User: A tryptophan sits on a helix of my target, a DinI family protein. How does this nanobody meet the site around it?

Target: MRIEIMLVKNQKTSQSVVDAFREEVDKRVIALFPNAVVQVRQGSYNKIEMPGVEVDEDRRRLNDLLQNVWADDSWLH

Starting nanobody: EVQLLESGGGEVQPGGSLRLSCAASGFTFSKYSMSWYRQAPGKQREWVSTIGNIPFTDYAESVKGRFTISRDNAKNTLYLQMSSLRAEDTAVYYCAKSKEADTISYNPDNHYWGQGTLVTVKP

Computed backbone of the complex, before any changes:
């Protein structure tokens, strides 16, 4: 299972913000899927890919998790 | 072959509401993330909202709390419920389909586009 996230590179997404986001997503994903691999990169646009997540319920759980992190600034600590 | 047809635009007073629809065909609707963009006269097209092929929604800060994106996969239709409309919401609204299945992309170059529907909020 692999989750690939691209965070848009701008003045608000410093390296420390990216690192905090990666750490929070990795923590929450591993709690649900211990064998998952999370990659977070910066680029020109936001993007989320979940290649190899074939079960619809697993995809739903991942989307709900990402929704919560995406909307919650607490991971910036 | 990919076809996106927006409807539901029109004139509305400030504080009013509209619901936009985008009828989709030519692809398996349920496998793709969908977005709304808008373009005001003389401005660049800007992102408004995105809904994933599984429940994931995201909104531009300027529309949070006022707009609600939704989809009906049985009807192959994307919706945007707009409320508390303001003059600055006046724009042509575009339905957008991601080019890749199972992907939520904010890159405009990775989208197919509808023809647009005009929303005018009269002062």
């Amino acid at each position: 299972m692999r989750i690939e996230i691209m965070l848009v590179k701008n003045q608000k997404t410093s390296q420390s913000v990216v690192d905090a986001f990666r750490e929070e997503v990795d923590k929450r994903v591993i709690a649900l899927f211990p064998n998952a691999v999370v990659q977070v990169r910066q680029g020109s646009y936001n993007k989320i890919e979940m290649p190899g997540v074939e079960v619809d319920e697993d995809r739903r759980r991942l989307n709900d998790l990402l929704q919560n992190v995406w909307a919650d600034d607490s991971w910036l600590h | 072959e990919v076809q996106l047809l927006e409807s539901g635009g029109g004139e509305v007073q400030p504080g009013g509401s509209l619901r936009l629809s985008c009828a989709a065909s030519g692809f398996t609707f349920s496998k793709y993330s969908m977005s709304w963009y808008r373009q005001a006269p003389g401005k660049q097209r800007e992102w408004v909202s995105t809904i994933g092929n599984i429940p994931f929604t995201d909104y531009a800060e300027s529309v949070k709390g006022r707009f609600t994106i939704s989809r009906d996969n049985a009807k192959n239709t994307l919706y945007l419920q707009m409320s508390s409309l303001r003059a600055e919401d006046t724009a042509v609204y575009y339905c957008a389909k991601s080019k890749e299945a199972d992907t939520i992309s904010y890159n405009p170059d990775n989208h197919y586009w509808g023809q647009g529907t005009l929303v005018t909020v009269k002062p």

Model: The binder's CDR2 loop lies against the target helix bearing Trp70, Gln67, Asn63 and Arg59, while CDR3 runs along target Tyr45 to Glu49. Numbering is sequential along each chain, not by an antibody scheme. Every structure and outcome here is computed, not measured.

User: Binder Ser105, in CDR3, only grazes target Asn46 and Lys47. Does Ser105Asp help or hurt?

Model: It helps predicted binding. Asp105 rests against Lys47 and forms a salt bridge with it, so charge pairing probably explains the gain. This variant becomes the reference, the best design so far, on which new mutations are made.

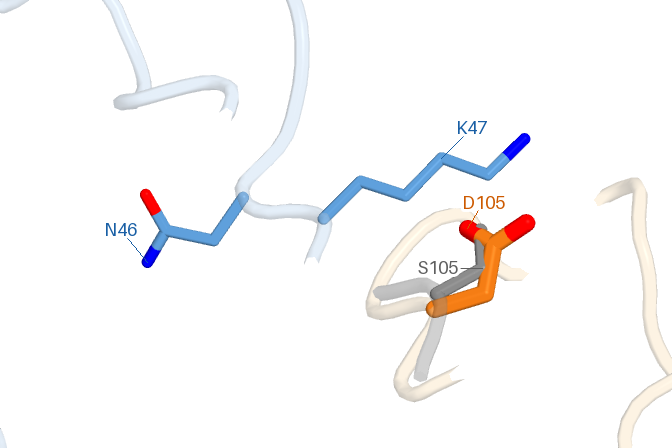
Ser105Asp beside target Asn46 and Lys47, with the old side chain gray, the new one orange and target residues blue. Throughout, dashed lines are the polar contacts of just the one model drawn; the text counts only contacts that most of the models share.

User: Binder Asp58, in CDR2, touches target Trp70 and hydrogen-bonds to it. Would Asp58Phe be an upgrade?

Model: No, a large predicted downgrade, with no reliable bound arrangement. Phenylalanine cannot accept a hydrogen bond from the indole NH as a carboxylate can, which may be the cause.

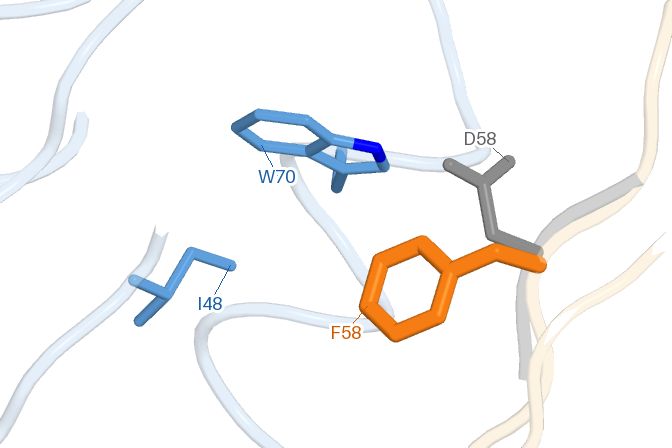
Asp58Phe overlaid on the earlier pose, near target Ile48 and Trp70.

User: Binder Thr103 touches target Lys47, and binder Ile104 meets target Ile48 through packing and a backbone hydrogen bond. Does Thr103Trp + Ile104Asn hold the target more firmly than the reference?

Model: No, far less firmly in the prediction, which finds no convincing pose. Added bulk at 103 or lost hydrophobic contact at 104 could be responsible.

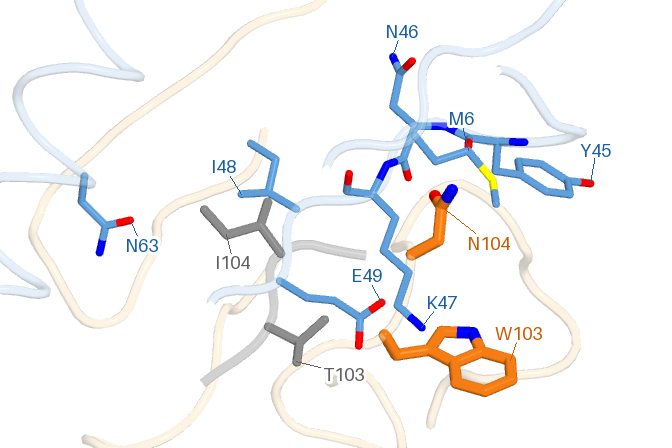
Thr103Trp + Ile104Asn overlaid on the earlier pose, near target Lys47, Ile48 and Glu49.

User: Binder Asn107 lies against target Tyr45. Assess whether Asn107Val is likely to gain or lose affinity.

Model: It is predicted to lose a great deal, and the binder's placement becomes uncertain. Valine, nonpolar and branched near the backbone, may disturb the shape of CDR3.

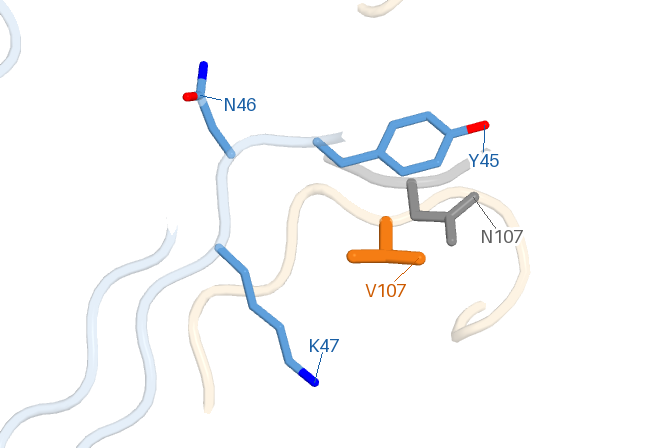
Asn107Val near target Tyr45, Asn46 and Lys47.

User: Binder Asp58 bonds to target Trp70, and binder Asp105 pairs with target Lys47. Does Asp58Leu + Asp105Ser help or hurt?

Model: It hurts predicted binding badly, leaving no dependable pose. Leucine cannot make the hydrogen bond, nor serine the salt bridge, but their shares of the loss are unknown.

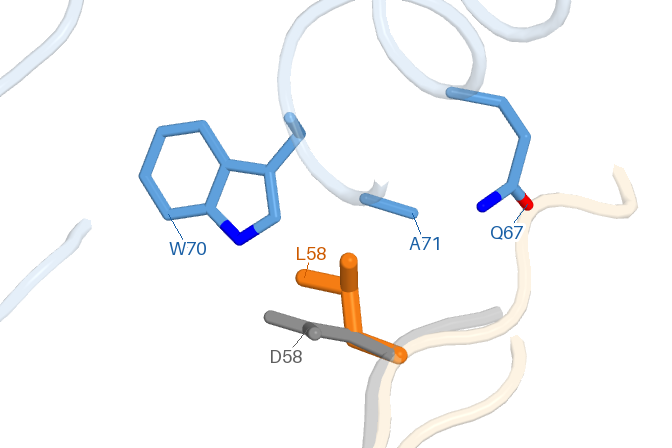
Asp58Leu overlaid on the earlier pose, near target Gln67, Trp70 and Ala71.

User: Binder Tyr106 touches target Asn46 and pairs backbones with it, while binder Asn107 touches target Tyr45. Suppose someone swaps in Tyr106Leu + Asn107Ile. Is that an upgrade?

Model: No, a steep computed downgrade, without a trustworthy complex. Isoleucine may share valine's difficulty at 107, though losing the ring at 106 could also matter.

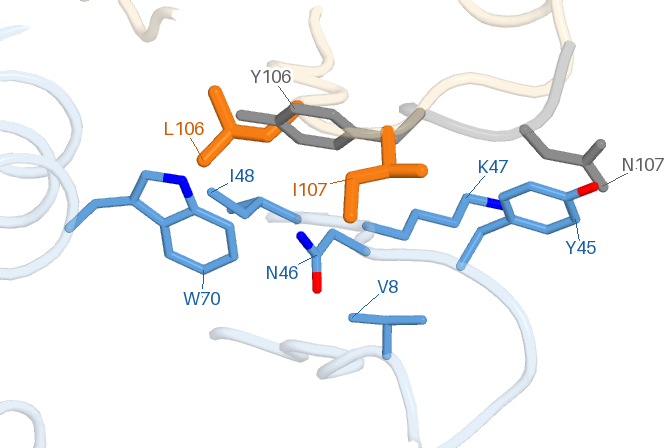
Tyr106Leu + Asn107Ile overlaid on the earlier pose, near target Tyr45, Asn46 and Trp70.

User: Binder Asp102, in CDR3, rests against target Arg59. I'm curious whether Asp102Phe leaves the target bound more firmly.

Model: No, less firmly, as modelled. Phe102 still touches Arg59, but the ring may be a poorer partner for that positive side chain than the carboxylate. The contacts alone don't settle it.

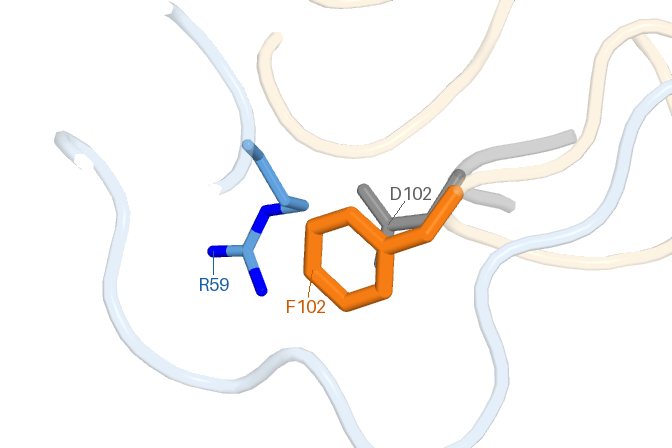
Asp102Phe beside target Arg59.

User: Is Asp102Gly + Asp105Ser, which replaces the binder's contacts with target Arg59 and Lys47, likely to gain or lose affinity?

Model: A heavy loss is predicted, and no clear pose emerges. Serine gives up the salt bridge and glycine may loosen CDR3, so either could contribute.

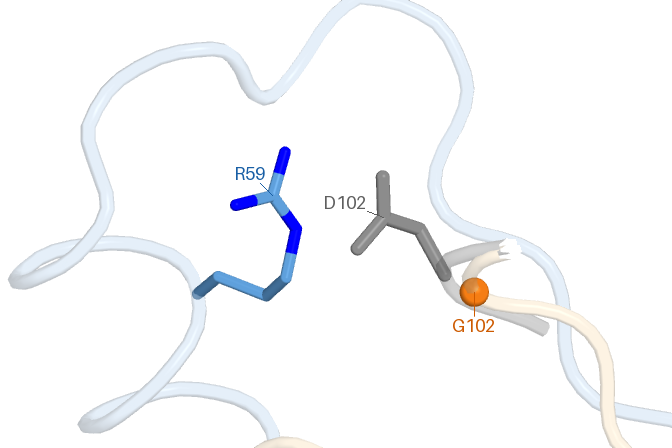
Asp102Gly overlaid on the earlier pose, beside target Arg59.

User: Binder Phe56 nestles among target Ile48, Asn63, Leu66, Gln67 and Trp70, and binder Asp58 bonds to that tryptophan. Does Phe56Trp + Asp58Asn help or hurt?

Model: It hurts severely in the prediction, with the docking left unresolved. The larger ring may crowd this partly hydrophobic pocket, or the neutral amide may bond more weakly to Trp70.

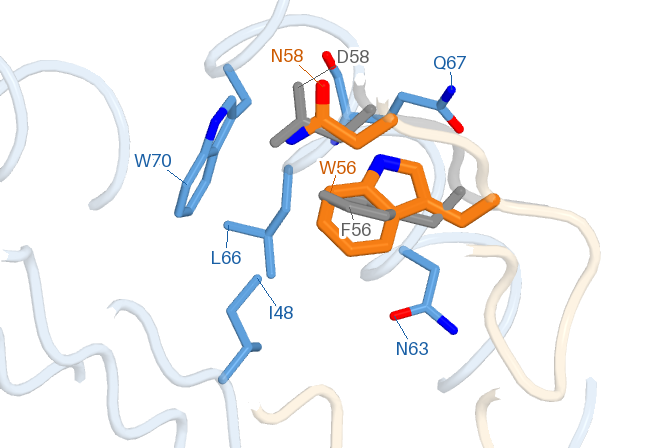
Phe56Trp + Asp58Asn among target Ile48, Asn63, Leu66, Gln67 and Trp70.

User: Would Ile104Trp alone be an upgrade, at the binder position that touches and pairs backbones with target Ile48?

Model: No, a major predicted downgrade, with no credible pose. Isoleucine suits an extended strand, and a bulky indole plausibly keeps the two backbones from meeting.

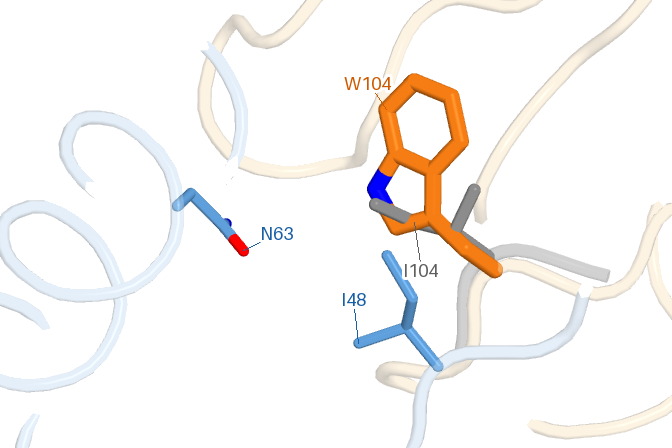
Ile104Trp near target Ile48 and Asn63.

User: Binder Asp102 meets target Arg59, and binder Tyr106 meets target Asn46. Does Asp102Trp + Tyr106Val bind more firmly than the reference?

Model: No, it is expected to bind far less firmly, and its placement is unclear. Tryptophan may be too large at 102, or valine may supply too little packing at 106.

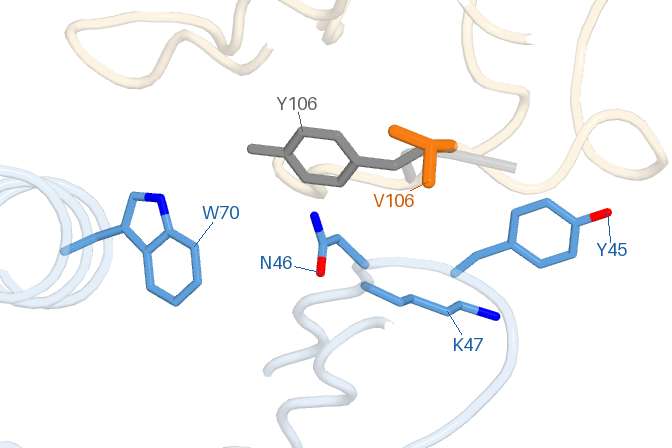
Tyr106Val near target Tyr45, Asn46, Lys47 and Trp70.

User: Binder Thr57, in CDR2, hydrogen-bonds to target Gln67 through both backbone and side chain. Assess whether Thr57Phe gains or loses affinity.

Model: It is predicted to gain. Phe57 gives up the side-chain bond but keeps the backbone one, and binder Ile54 gains a backbone hydrogen bond to target Asn63. The loop may therefore sit better against the helix. Phe57 joins Asp105 in the reference.

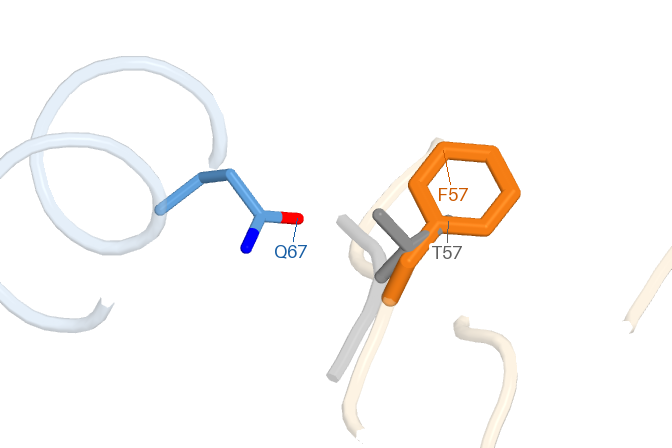
Thr57Phe beside target Gln67.

User: Binder Pro108 leans on target Tyr45. Does Pro108Asn help or hurt?

Model: It hurts modelled binding greatly, leaving no well-defined complex. Proline stiffens a loop and stacks well on aromatic rings, and asparagine probably replaces neither role.

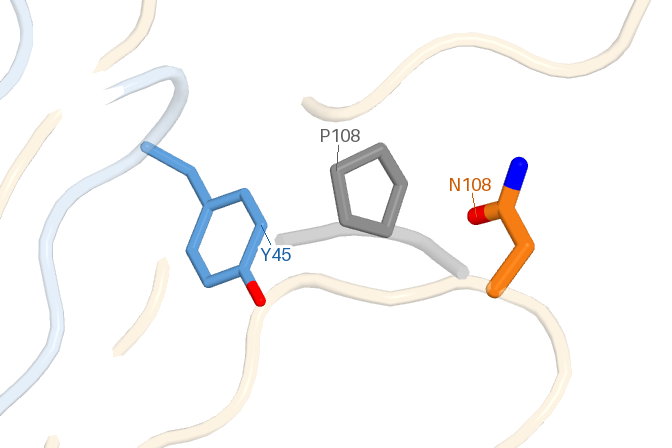
Pro108Asn beside target Tyr45.

User: Suppose Asp102Tyr replaces the binder aspartate touching target Arg59. Is that an upgrade?

Model: No, more of a wash in the prediction, so the reference keeps Asp102. Tyr102 also touches Arg59. Its hydroxyl might explain why it fares better than phenylalanine, but those trials start from different references.

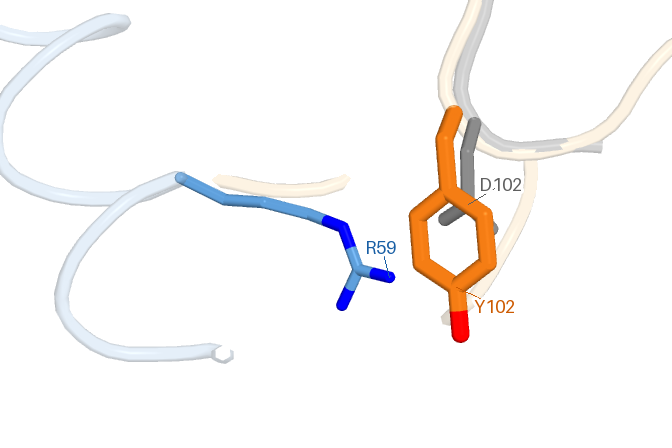
Asp102Tyr beside target Arg59.

User: Binder Pro55, in CDR2, just brushes target Asn63, and binder Asp102 touches target Arg59. I'm curious whether Pro55Gly + Asp102Tyr holds the target more firmly.

Model: Yes, more firmly, as computed, and both mutations enter the reference. Gly55 lightly touches target Asn63 and Asp64, Tyr102 meets Arg59, and binder Phe56 regains contact with Asn63. Since Asp102Tyr alone is neutral, the gain seems to need glycine, by itself or with the tyrosine. Its flexibility may let CDR2 settle against the helix.

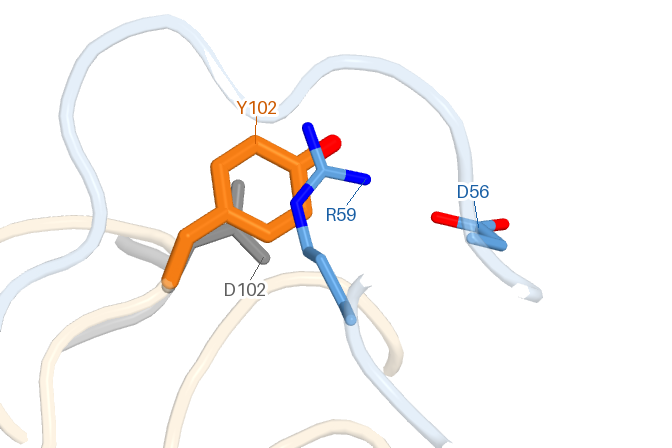
Asp102Tyr near target Asp56 and Arg59.

User: Binder Phe56 fills the pocket by target Leu66, and binder Asp58 bonds to target Trp70. Is Phe56Asn + Asp58Met likely to gain or lose affinity?

Model: A large loss is expected, and the binder cannot be placed reliably. The pair removes both the pocket's ring and the carboxylate, and either might account for it.

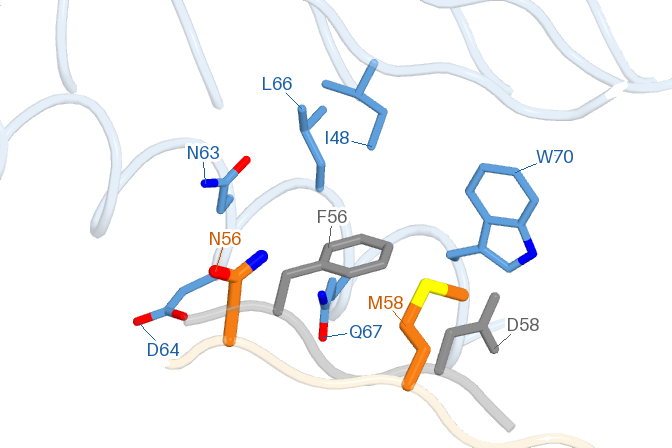
Phe56Asn + Asp58Met among target Ile48, Asn63, Leu66, Gln67 and Trp70.

User: Binder Asn107 still touches target Tyr45. Does Asn107Val help or hurt on the present reference?

Model: It again hurts predicted binding sharply. This time there is a pose, with Val107 against Tyr45, so the contacts don't explain the loss. An effect on loop shape remains a guess.

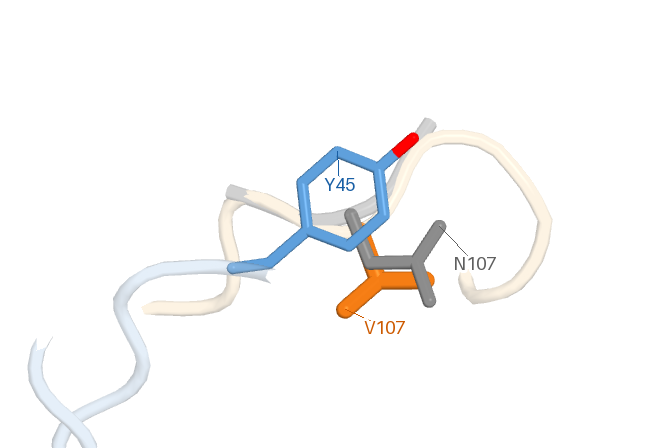
Asn107Val beside target Tyr45.

User: Binder Asp58 bonds to target Trp70, while binder Glu100 forms a salt bridge with target Lys47 near the like-charged Glu49. Would Asp58Gly + Glu100Asp be an upgrade?

Model: No, a large predicted downgrade, with no secure pose. Glycine removes the side chain that bonds to Trp70, and the shorter acid may reach Lys47 poorly. This trial cannot separate the two.

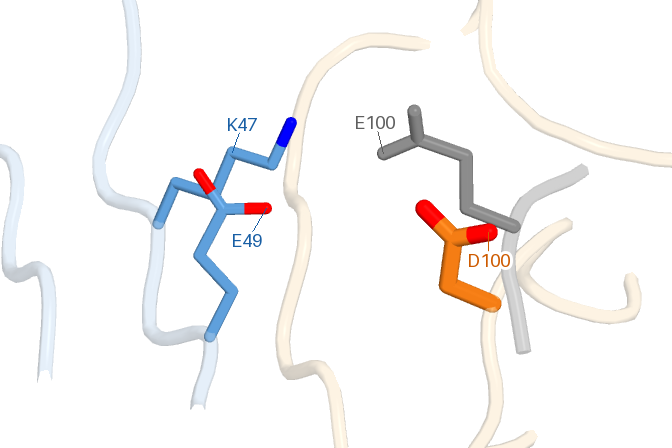
Glu100Asp near target Lys47 and Glu49.

User: Which design comes out best overall?

Model: The one carrying Pro55Gly + Thr57Phe + Asp102Tyr + Ser105Asp. It is predicted to bind far better than the start, with moderate confidence in the modelled interface.

Final nanobody: EVQLLESGGGEVQPGGSLRLSCAASGFTFSKYSMSWYRQAPGKQREWVSTIGNIGFFDYAESVKGRFTISRDNAKNTLYLQMSSLRAEDTAVYYCAKSKEAYTIDYNPDNHYWGQGTLVTVKP

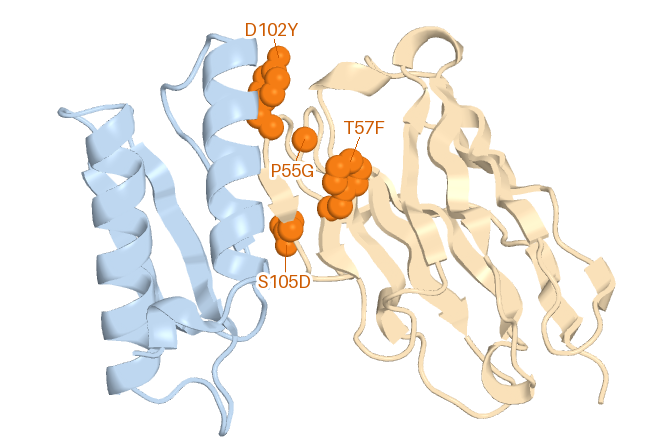
The final complex, with the target pale blue, the binder pale orange and side chains that differ from the start as orange spheres.

User: What does this target want from a binder?

Model: Along the helix, the predictions favor binder Phe56 in the pocket by target Ile48, Leu66 and Trp70, with binder Asp58 accepting a hydrogen bond from that tryptophan. Every variant replacing Asp58 fares far worse, as do those replacing Phe56, though Phe56 is never changed alone. Phenylalanine suits binder position 57, and glycine suits 55, at least alongside Tyr102.

Along the strand and adjoining loop, they favor backbone pairing from binder Ile104 and Tyr106 to target Ile48 and Asn46, acids at binder 100 and 105 around target Lys47, and binder Asn107 and Pro108 against target Tyr45.

Single mutations argue against phenylalanine at binder 58 or 102, tryptophan at 104, valine at 107 and asparagine at 108. Added hydrophobic bulk is no general route to better predicted binding here, because each side chain has to suit the local charge, hydrogen bonds and loop shape.